Side-chain replacements in a minibinder against a nuclear transport factor 2 family protein

The target is a nuclear transport factor 2 family protein from Bacteroidota.

Target sequence, possibly a single domain: MSGIINAMDRISLFFESYTRALETFDTKLMAQHFTLPAVMMSDDSTTVFNEASVLEGLFNQGVGFYKQHGIMHARPEIWSKKQLSPRIAKVKINWQYYNTANQPLYNCDDHYILKLDKQNEWKIQTVISSNEKQRLEAWLAKKTA

Starting binder: NLAEKKASDKYVKFIFDQLRKNVSSDVVEQFRKKFEKYQKEHPGMKKADAVNDAFLIFAEETPKSPGGKETYFKLILAIFGQMPFR

Folding the sequences together gives this model.
């Protein structure tokens, strides 16, 4: 049964699950989508997370920030996915964010390195942000003006 | 419990390590004072929650001073540039 659906076909379900955790602000569930060590990388920095409790703390900070600024819904769009090796995939996601009234706020692009764990479930090993800092800063500047 | 306290201590250490990498020691010390005051005002709050609340308050206050907008973006970068809502 499960052998008919290969792991690459389950990537959309993974991001649907991750999006539900984001939209419900469930920080423990958010952290469960990651495998450790996890890496978050951008042009400005690279950070390695070795502890789930640190990820959960950062997710709680992010939830507080987004609630403060009215970011309430998220919509991922898979722009590409590619299997790099039997247990590793690369996925490009465009994230669109919305307020409570479903008005668009800003969007950004992230690249994910996903890895299958021992239970053959996808987990995020690396997040690579190409433009979220710039998109967020631009939106915040307009909002406060 | 003890595991939650250890987790909170590790998280607070991580936050201060990130701040030290990205802003001056003077700004870090100003934030430390804000965080300590916030903890006194909210006895029983977990350190992880208190440091997050104090950071949001501190970051909102920073743009109001000369050079504060640049400091605000450095603080945001130090914490939010590494977050899953990226």
């Amino acid at each position: 049964m499960s052998g008919i659906i290969n792991a690459m076909d389950r990537i959309s379900l993974f991001f649907e699950s991750y999006t539900r955790a984001l939209e419900t602000f469930d920080t423990k569930l958010m952290a469960q989508h990651f495998t450790l060590p996890a890496v978050m990388m951008s042009d400005d920095s690279t950070t390695v997370f070795n502890e789930a409790s640190v990820l959960e703390g950062l997710f709680n900070q992010g939830v507080g920030f987004y609630k403060q600024h009215g970011i309430m819904h998220a919509r991922p769009e898979i722009w590409s996915k590619k299997q790099l090796s039997p247990r590793i995939a690369k996925v490009k996601i465009n994230w669109q964010y919305y307020n409570t009234a479903n008005q668009p706020l800003y969007n950004c692009d992230d690249h994910y390195i996903l890895k299958l764990d021992k239970q053959n479930e996808w987990k995020i090993q690396t997040v690579i942000s190409s433009n979220e800092k710039q998109r967020l800063e631009a939106w915040l500047a307009k909002k406060t003006a | 419990n003890l595991a939650e306290k250890k987790a909170s201590d590790k998280y607070v250490k991580f936050i201060f390590d990130q701040l030290r990498k990205n802003v001056s020691s003077d700004v870090v010390e100003q934030f430390r004072k804000k965080f300590e005051k916030y903890q006194k005002e909210h006895p029983g709050m977990k350190k992880a929650d208190a440091v997050n609340d104090a950071f949001l308050i501190f970051a909102e206050e920073t743009p109001k001073s000369p050079g504060g907008k640049e400091t605000y973006f450095k603080l945001i970068l130090a914490i939010f540039g590494q977050m899953p809502f990226r």

Every statement about binding rests on a computed assessment of a predicted structure, not on measurement.

The first design makes the binder replacements Lys10→His/Tyr11→His in helix 1. Lys10 forms a salt bridge with target Glu51, while Tyr11 lies against target Val54, Gly57 and Leu58 and hydrogen-bonds to the Gly57 backbone. Predicted binding is greatly reduced, and the starting binder stays. The variant cannot be placed reliably, so its contacts are unknown. Histidine, shorter and mostly uncharged, may fill either role poorly.

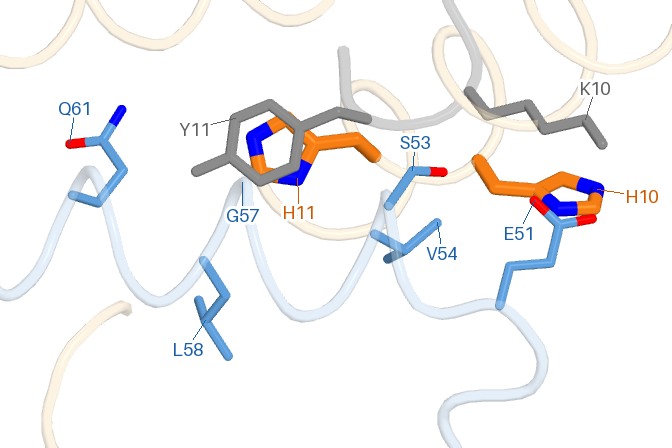
Lys10→His/Tyr11→His, with old side chains in gray, new ones in orange, and target residues including Glu51, Val54 and Leu58 in blue. Only one of the repeated predictions is pictured each time, with dashes for its possible hydrogen bonds; the description keeps to bonds found in a majority of the models.

Leu77→Asp changes a helix 4 residue that rests against target Lys133. This design scores above the start and is carried forward. Asp77 keeps the contact and adds a salt bridge to that lysine, which probably outweighs repulsion from the target's nearby Asp44 and Glu137.

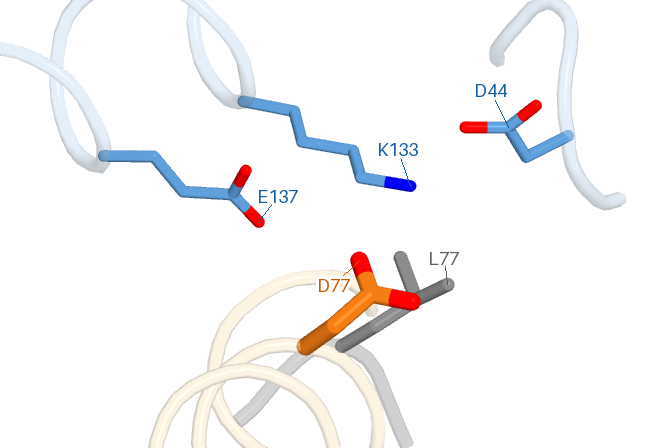
Leu77→Asp beside target Asp44, Lys133 and Glu137.

Gly81→Leu, also in helix 4, alters a position with no consistent target contact. The modelled interaction gets stronger, and Leu81 joins Asp77 in the best design so far. The leucine reaches target Glu132, Lys133 and Leu136, likely burying nonpolar surface that glycine leaves open. It may also steady the helix.

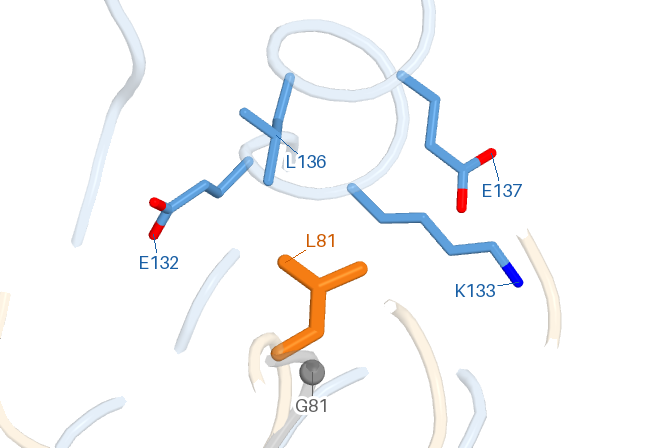
Gly81→Leu with target Glu132, Lys133 and Leu136.

In the binder's terminal loop, Phe85→Val replaces a ring that touches target Tyr18, Leu22, Met30, Phe34 and Phe59. Predicted binding is essentially unchanged, and the replacement is not kept. Valine still meets target Leu22, Met30 and Phe59, suggesting that the ring's extra reach brings little net benefit.

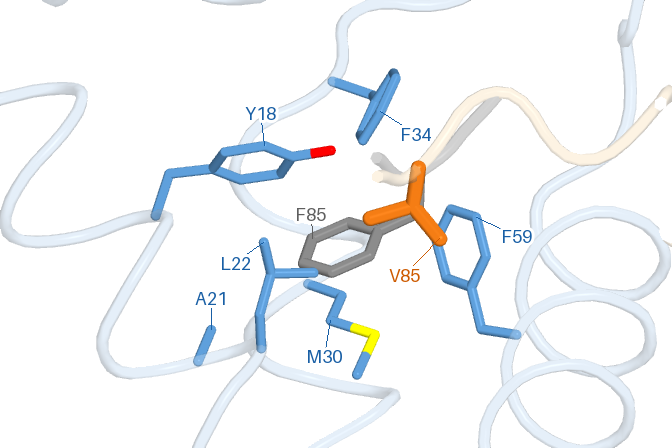
Phe85→Val among target Tyr18, Leu22, Met30, Phe34 and Phe59.

Phe80→Ile/Phe85→Gly replaces that same ring along with one in helix 4 that contacts target Gly62, Phe65, Tyr66 and Leu136. The design is predicted to bind more tightly, and both replacements are carried forward. Ile80 keeps only target Phe65 and Gly85 makes just glancing contact, but binder Arg86 now lies against target Tyr66 and hydrogen-bonds to it. Less bulk may let the loop settle better, though neither replacement can be credited alone.

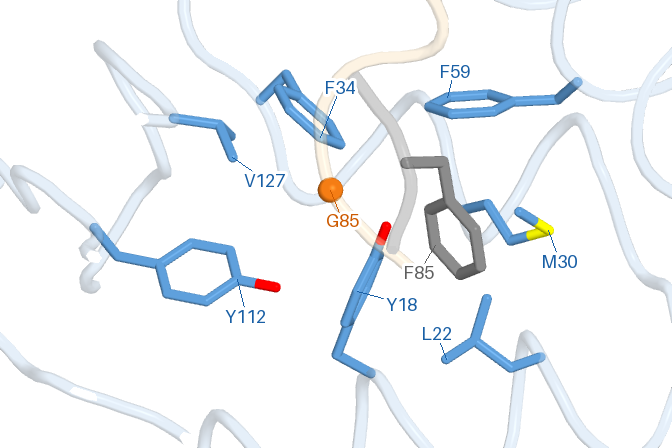
Phe85→Gly with target Tyr18, Leu22, Phe59, Tyr112 and Val127.

Asp77→Phe/Met83→Phe changes the salt-bridge partner of target Lys133 and a loop methionine that touches target Leu58, Gly62 and Tyr66. It scores below the best design so far and is set aside. Phe77 lies against target Lys133 and Glu137, while Phe83 trades target Leu58 for Phe59. The lost charge pair is a plausible cause, since aspartate also outperforms leucine at position 77, but the ring at 83 may contribute.

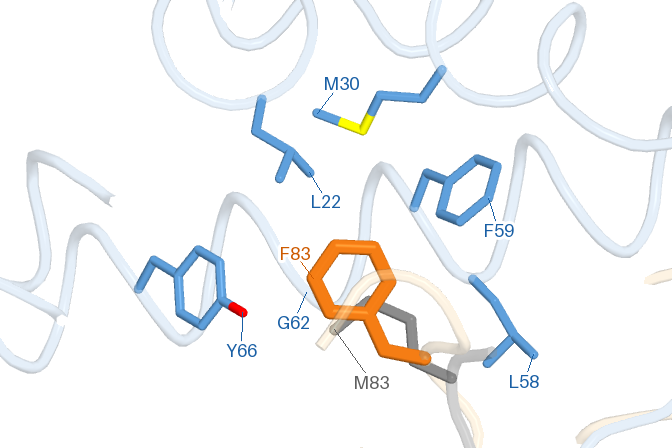
Met83→Phe near target Leu58, Phe59, Gly62 and Tyr66.

The next design is Glu60→Pro/Ile80→Asn. Glu60, in helix 3, touches target Gln68 and hydrogen-bonds to target His69, and Ile80 rests on target Phe65. The modelled interaction gets much weaker, so neither is kept. Pro60 only grazes Gln68, and Asn80 stays beside Phe65 while hydrogen-bonding to target Gln61. Proline may distort the helix, and a polar amide probably suits the aromatic neighbor less well.

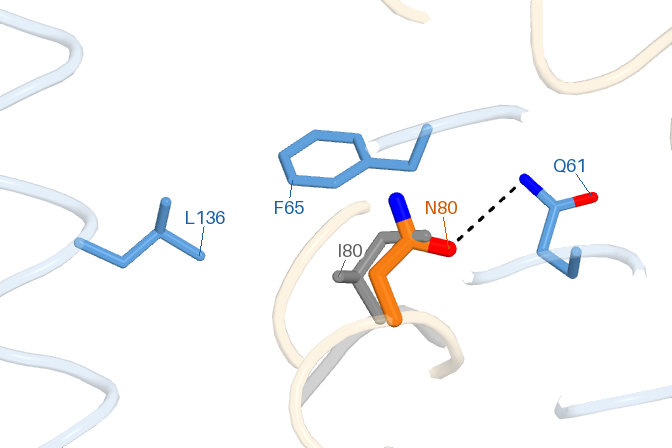
Ile80→Asn with target Gln61, Phe65 and Leu136.

Asn52→Leu replaces a helix 3 amide that hydrogen-bonds to the target's Gly57 backbone and to Gln61. Predicted binding is sharply reduced, and Asn52 stays. Leucine touches target Asn60 and Gln61, with a backbone hydrogen bond to the latter, but the bond to Gly57 is gone. Because the two residues are similar in size, the loss likely reflects the amide's polar chemistry.

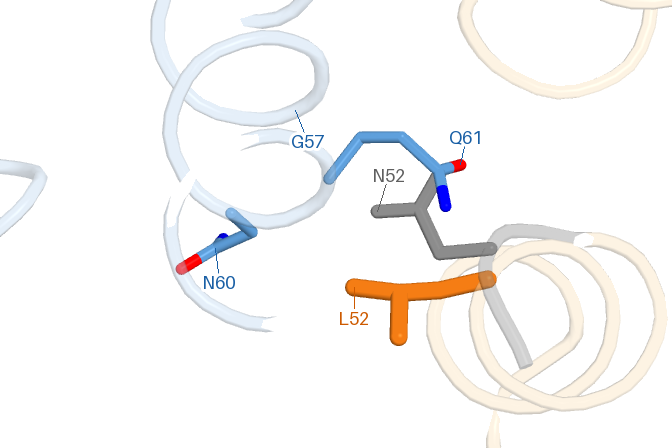
Asn52→Leu beside target Gly57, Asn60 and Gln61.

Tyr11→Phe/Gln18→Tyr changes two helix 1 residues, the tyrosine bonded to the target's Gly57 backbone and a glutamine that brushes target Thr47. The pair scores far below the best design so far and is dropped. Phe11 preserves the ring contacts but cannot make the hydrogen bond, while binder Tyr18 gains one to Thr47. The missing hydroxyl at position 11 may be costly, although the added bulk at 18 cannot be excluded.

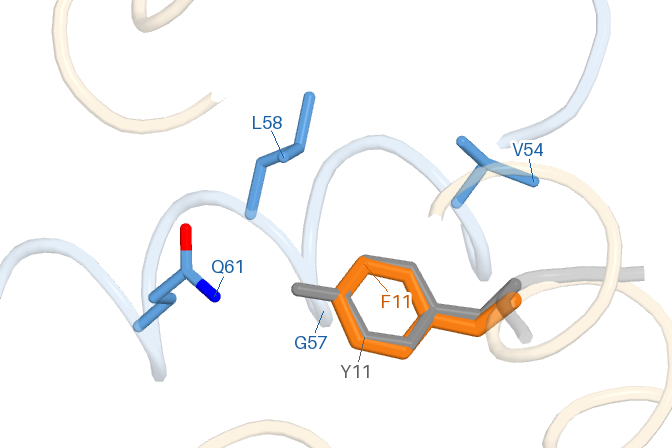
Tyr11→Phe with target Val54, Gly57, Leu58 and Gln61.

At the end of helix 4, Gln82→Trp replaces a residue hydrogen-bonded to Ser45 and Thr47 on a target strand. This design is predicted to bind more weakly, so glutamine remains. Tryptophan contacts target Met40, Thr47 and Leu58 without those bonds, and binder Pro84 loses target Phe34, Phe49 and Leu55. The large ring seems to gain its place at its neighbor's expense.

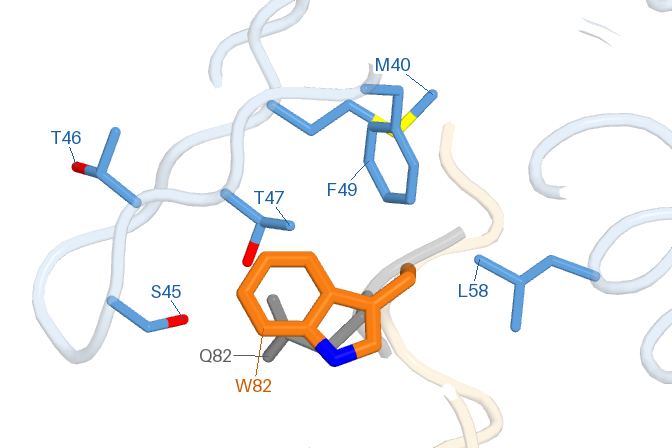
Gln82→Trp near target Met40, Ser45, Thr47 and Leu58.

Leu56→Asn/Leu81→Gly changes a helix 3 leucine lying on target Gln61, Gly64 and Phe65, and the helix 4 leucine on target Glu132, Lys133 and Leu136. Predicted binding is reduced, and both leucines stay. Asn56 offers only a hydrogen bond to Gln61, and Gly81 has no lasting contact. The earlier comparison at position 81 suggests that glycine explains at least part of the drop, leaving the cost of Asn56 uncertain.

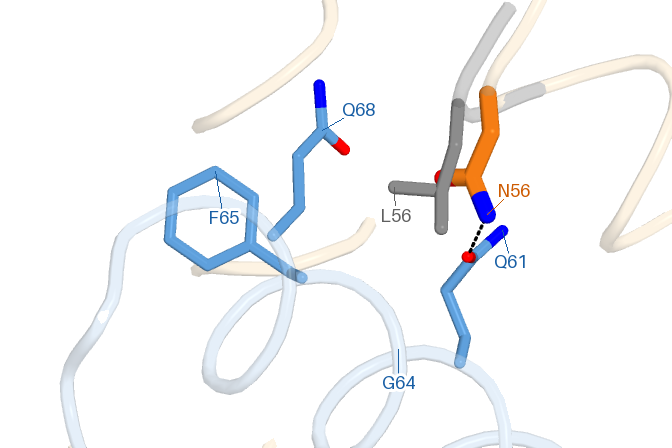
Leu56→Asn with target Gln61, Gly64, Phe65 and Gln68.

Asn52→Gln/Pro84→Val lengthens the amide bonded to target Gly57 and Gln61, and replaces a loop proline nestled among target Phe34, Met40, Phe49, Leu55, Phe59 and Val127. The modelled interaction gets far weaker, and the design is set aside. Gln52 still bonds to Gly57, but binder Tyr11 no longer does, and Val84 merely skims Met40 and Val127. Either the vacated hydrophobic pocket or the rearranged hydrogen bonds could be responsible.

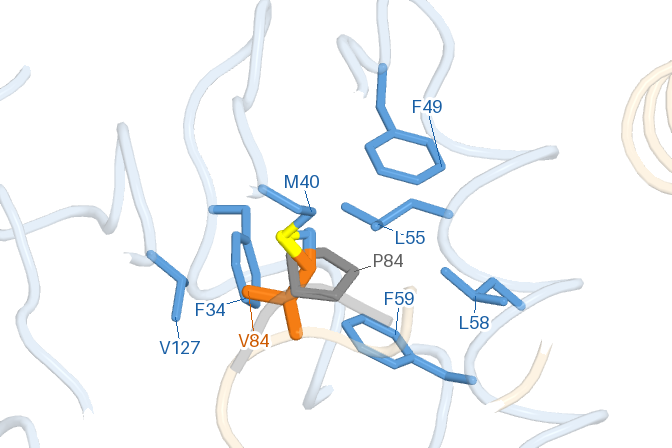
Pro84→Val among target Phe34, Met40, Phe49, Phe59 and Val127.

Phe14→Ala shortens a helix 1 side chain that covers target Thr47, Phe49, Val54 and Leu58. The result scores far below the best design so far, which keeps Phe14. Alanine reaches only Val54, so the ring probably matters for burying this largely nonpolar patch between a target strand and helix.

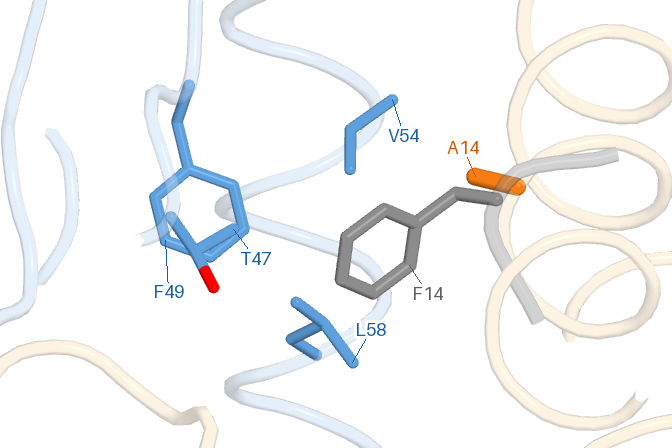
Phe14→Ala with target Thr47, Phe49, Val54 and Leu58.

Phe14→Asp puts a carboxylate in place of the ring on the same patch. Predicted binding is greatly reduced, and phenylalanine again stays. Asp14 hardly reaches target Val54, and binder Lys10 loses its salt bridge to target Glu51. Charge is probably unwelcome here, though the alanine result suggests that losing the ring is enough.

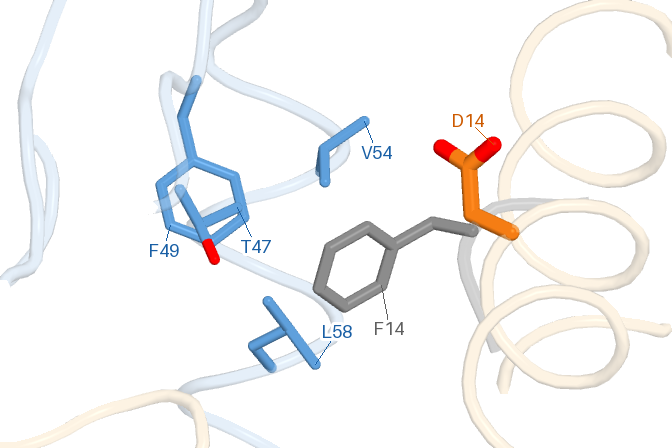
Phe14→Asp beside target Thr47, Phe49, Val54 and Leu58.

Pro84→Leu/Gly85→Met enlarges both the proline in the hydrophobic pocket and the glycine that lightly touches target Tyr18, Met40, Tyr112 and Val127. The design is predicted to bind much more weakly and is not kept. Leu84 lies against target Ser129 and Glu132, away from the pocket, while Met85 meets target Phe59 and Gly62. Binder Met83 also loses target Gly62 and Tyr66, suggesting that the pair shifts the loop into a poorer arrangement.

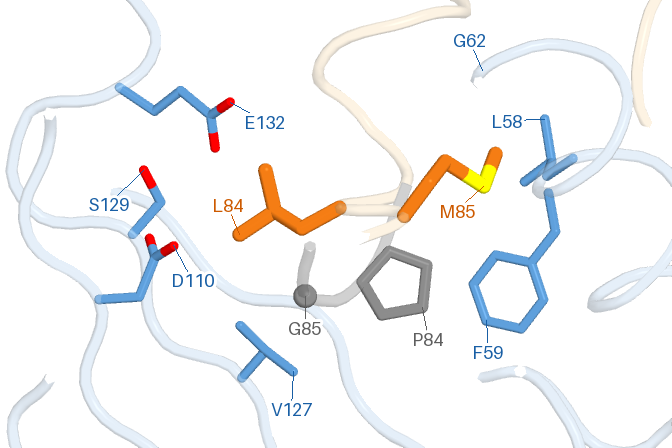
Pro84→Leu/Gly85→Met near target Phe59, Gly62, Ser129 and Glu132.

Phe55→Val/Ile76→Leu changes a helix 3 ring resting on target Gln61 and a helix 4 residue touching target Phe65 and Leu140. The modelled interaction gets much weaker, and neither replacement is retained. Val55 still touches Gln61, but Leu76 keeps only Phe65. Binder Phe73 also loses target Leu140, and binder Glu60 loses target Gln68 and His69. Although both replacements stay hydrophobic, their shapes may alter how the helices sit.

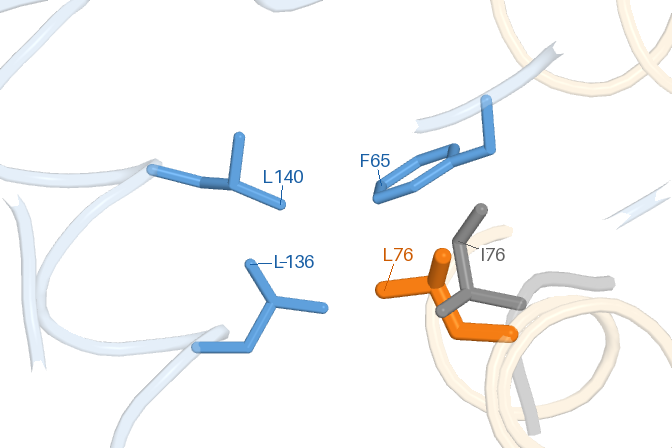
Ile76→Leu with target Phe65, Leu136 and Leu140.

The best design overall carries Leu77→Asp/Phe80→Ile/Gly81→Leu/Phe85→Gly. It scores far above the start, and its interface is predicted with confidence.

Final binder: NLAEKKASDKYVKFIFDQLRKNVSSDVVEQFRKKFEKYQKEHPGMKKADAVNDAFLIFAEETPKSPGGKETYFKLIDAIILQMPGR

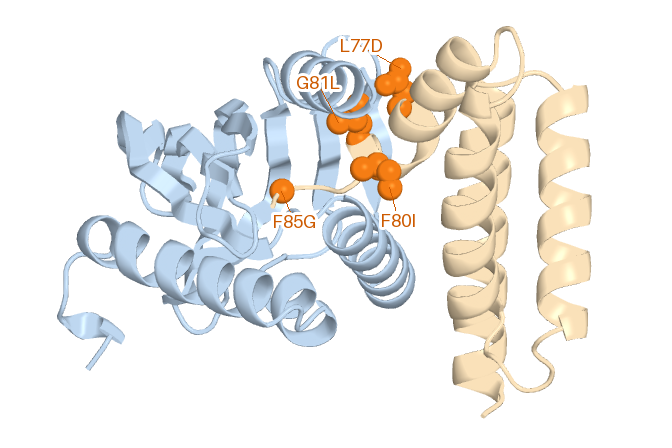
The final complex, with the target in pale blue, the binder in pale orange and side chains that differ from the start as orange spheres.

Against this target, the predictions favor well-fitted nonpolar side chains together with specific polar partners. Single replacements give the clearest support for a large hydrophobic ring at binder position 14, leucine at 81, asparagine at 52 facing target Gly57 and Gln61, glutamine at 82 facing target Ser45 and Thr47, and aspartate at 77 opposite target Lys133.

Paired replacements, with less certainty about each member, favor keeping the binder's Lys10, Tyr11 and Glu60 for their polar bonds, and its Phe55, Ile76 and Ile80 against the target helix bearing Gln61 and Phe65. In the binder loop they favor Met83, a pocket-filling Pro84 and a small Gly85, with Arg86 reaching target Tyr66 and Glu132. The predictions argue against a small or acidic residue at 14, against trading hydrogen-bonding amides for hydrophobic bulk, and against changes that pull position 84 out of its pocket.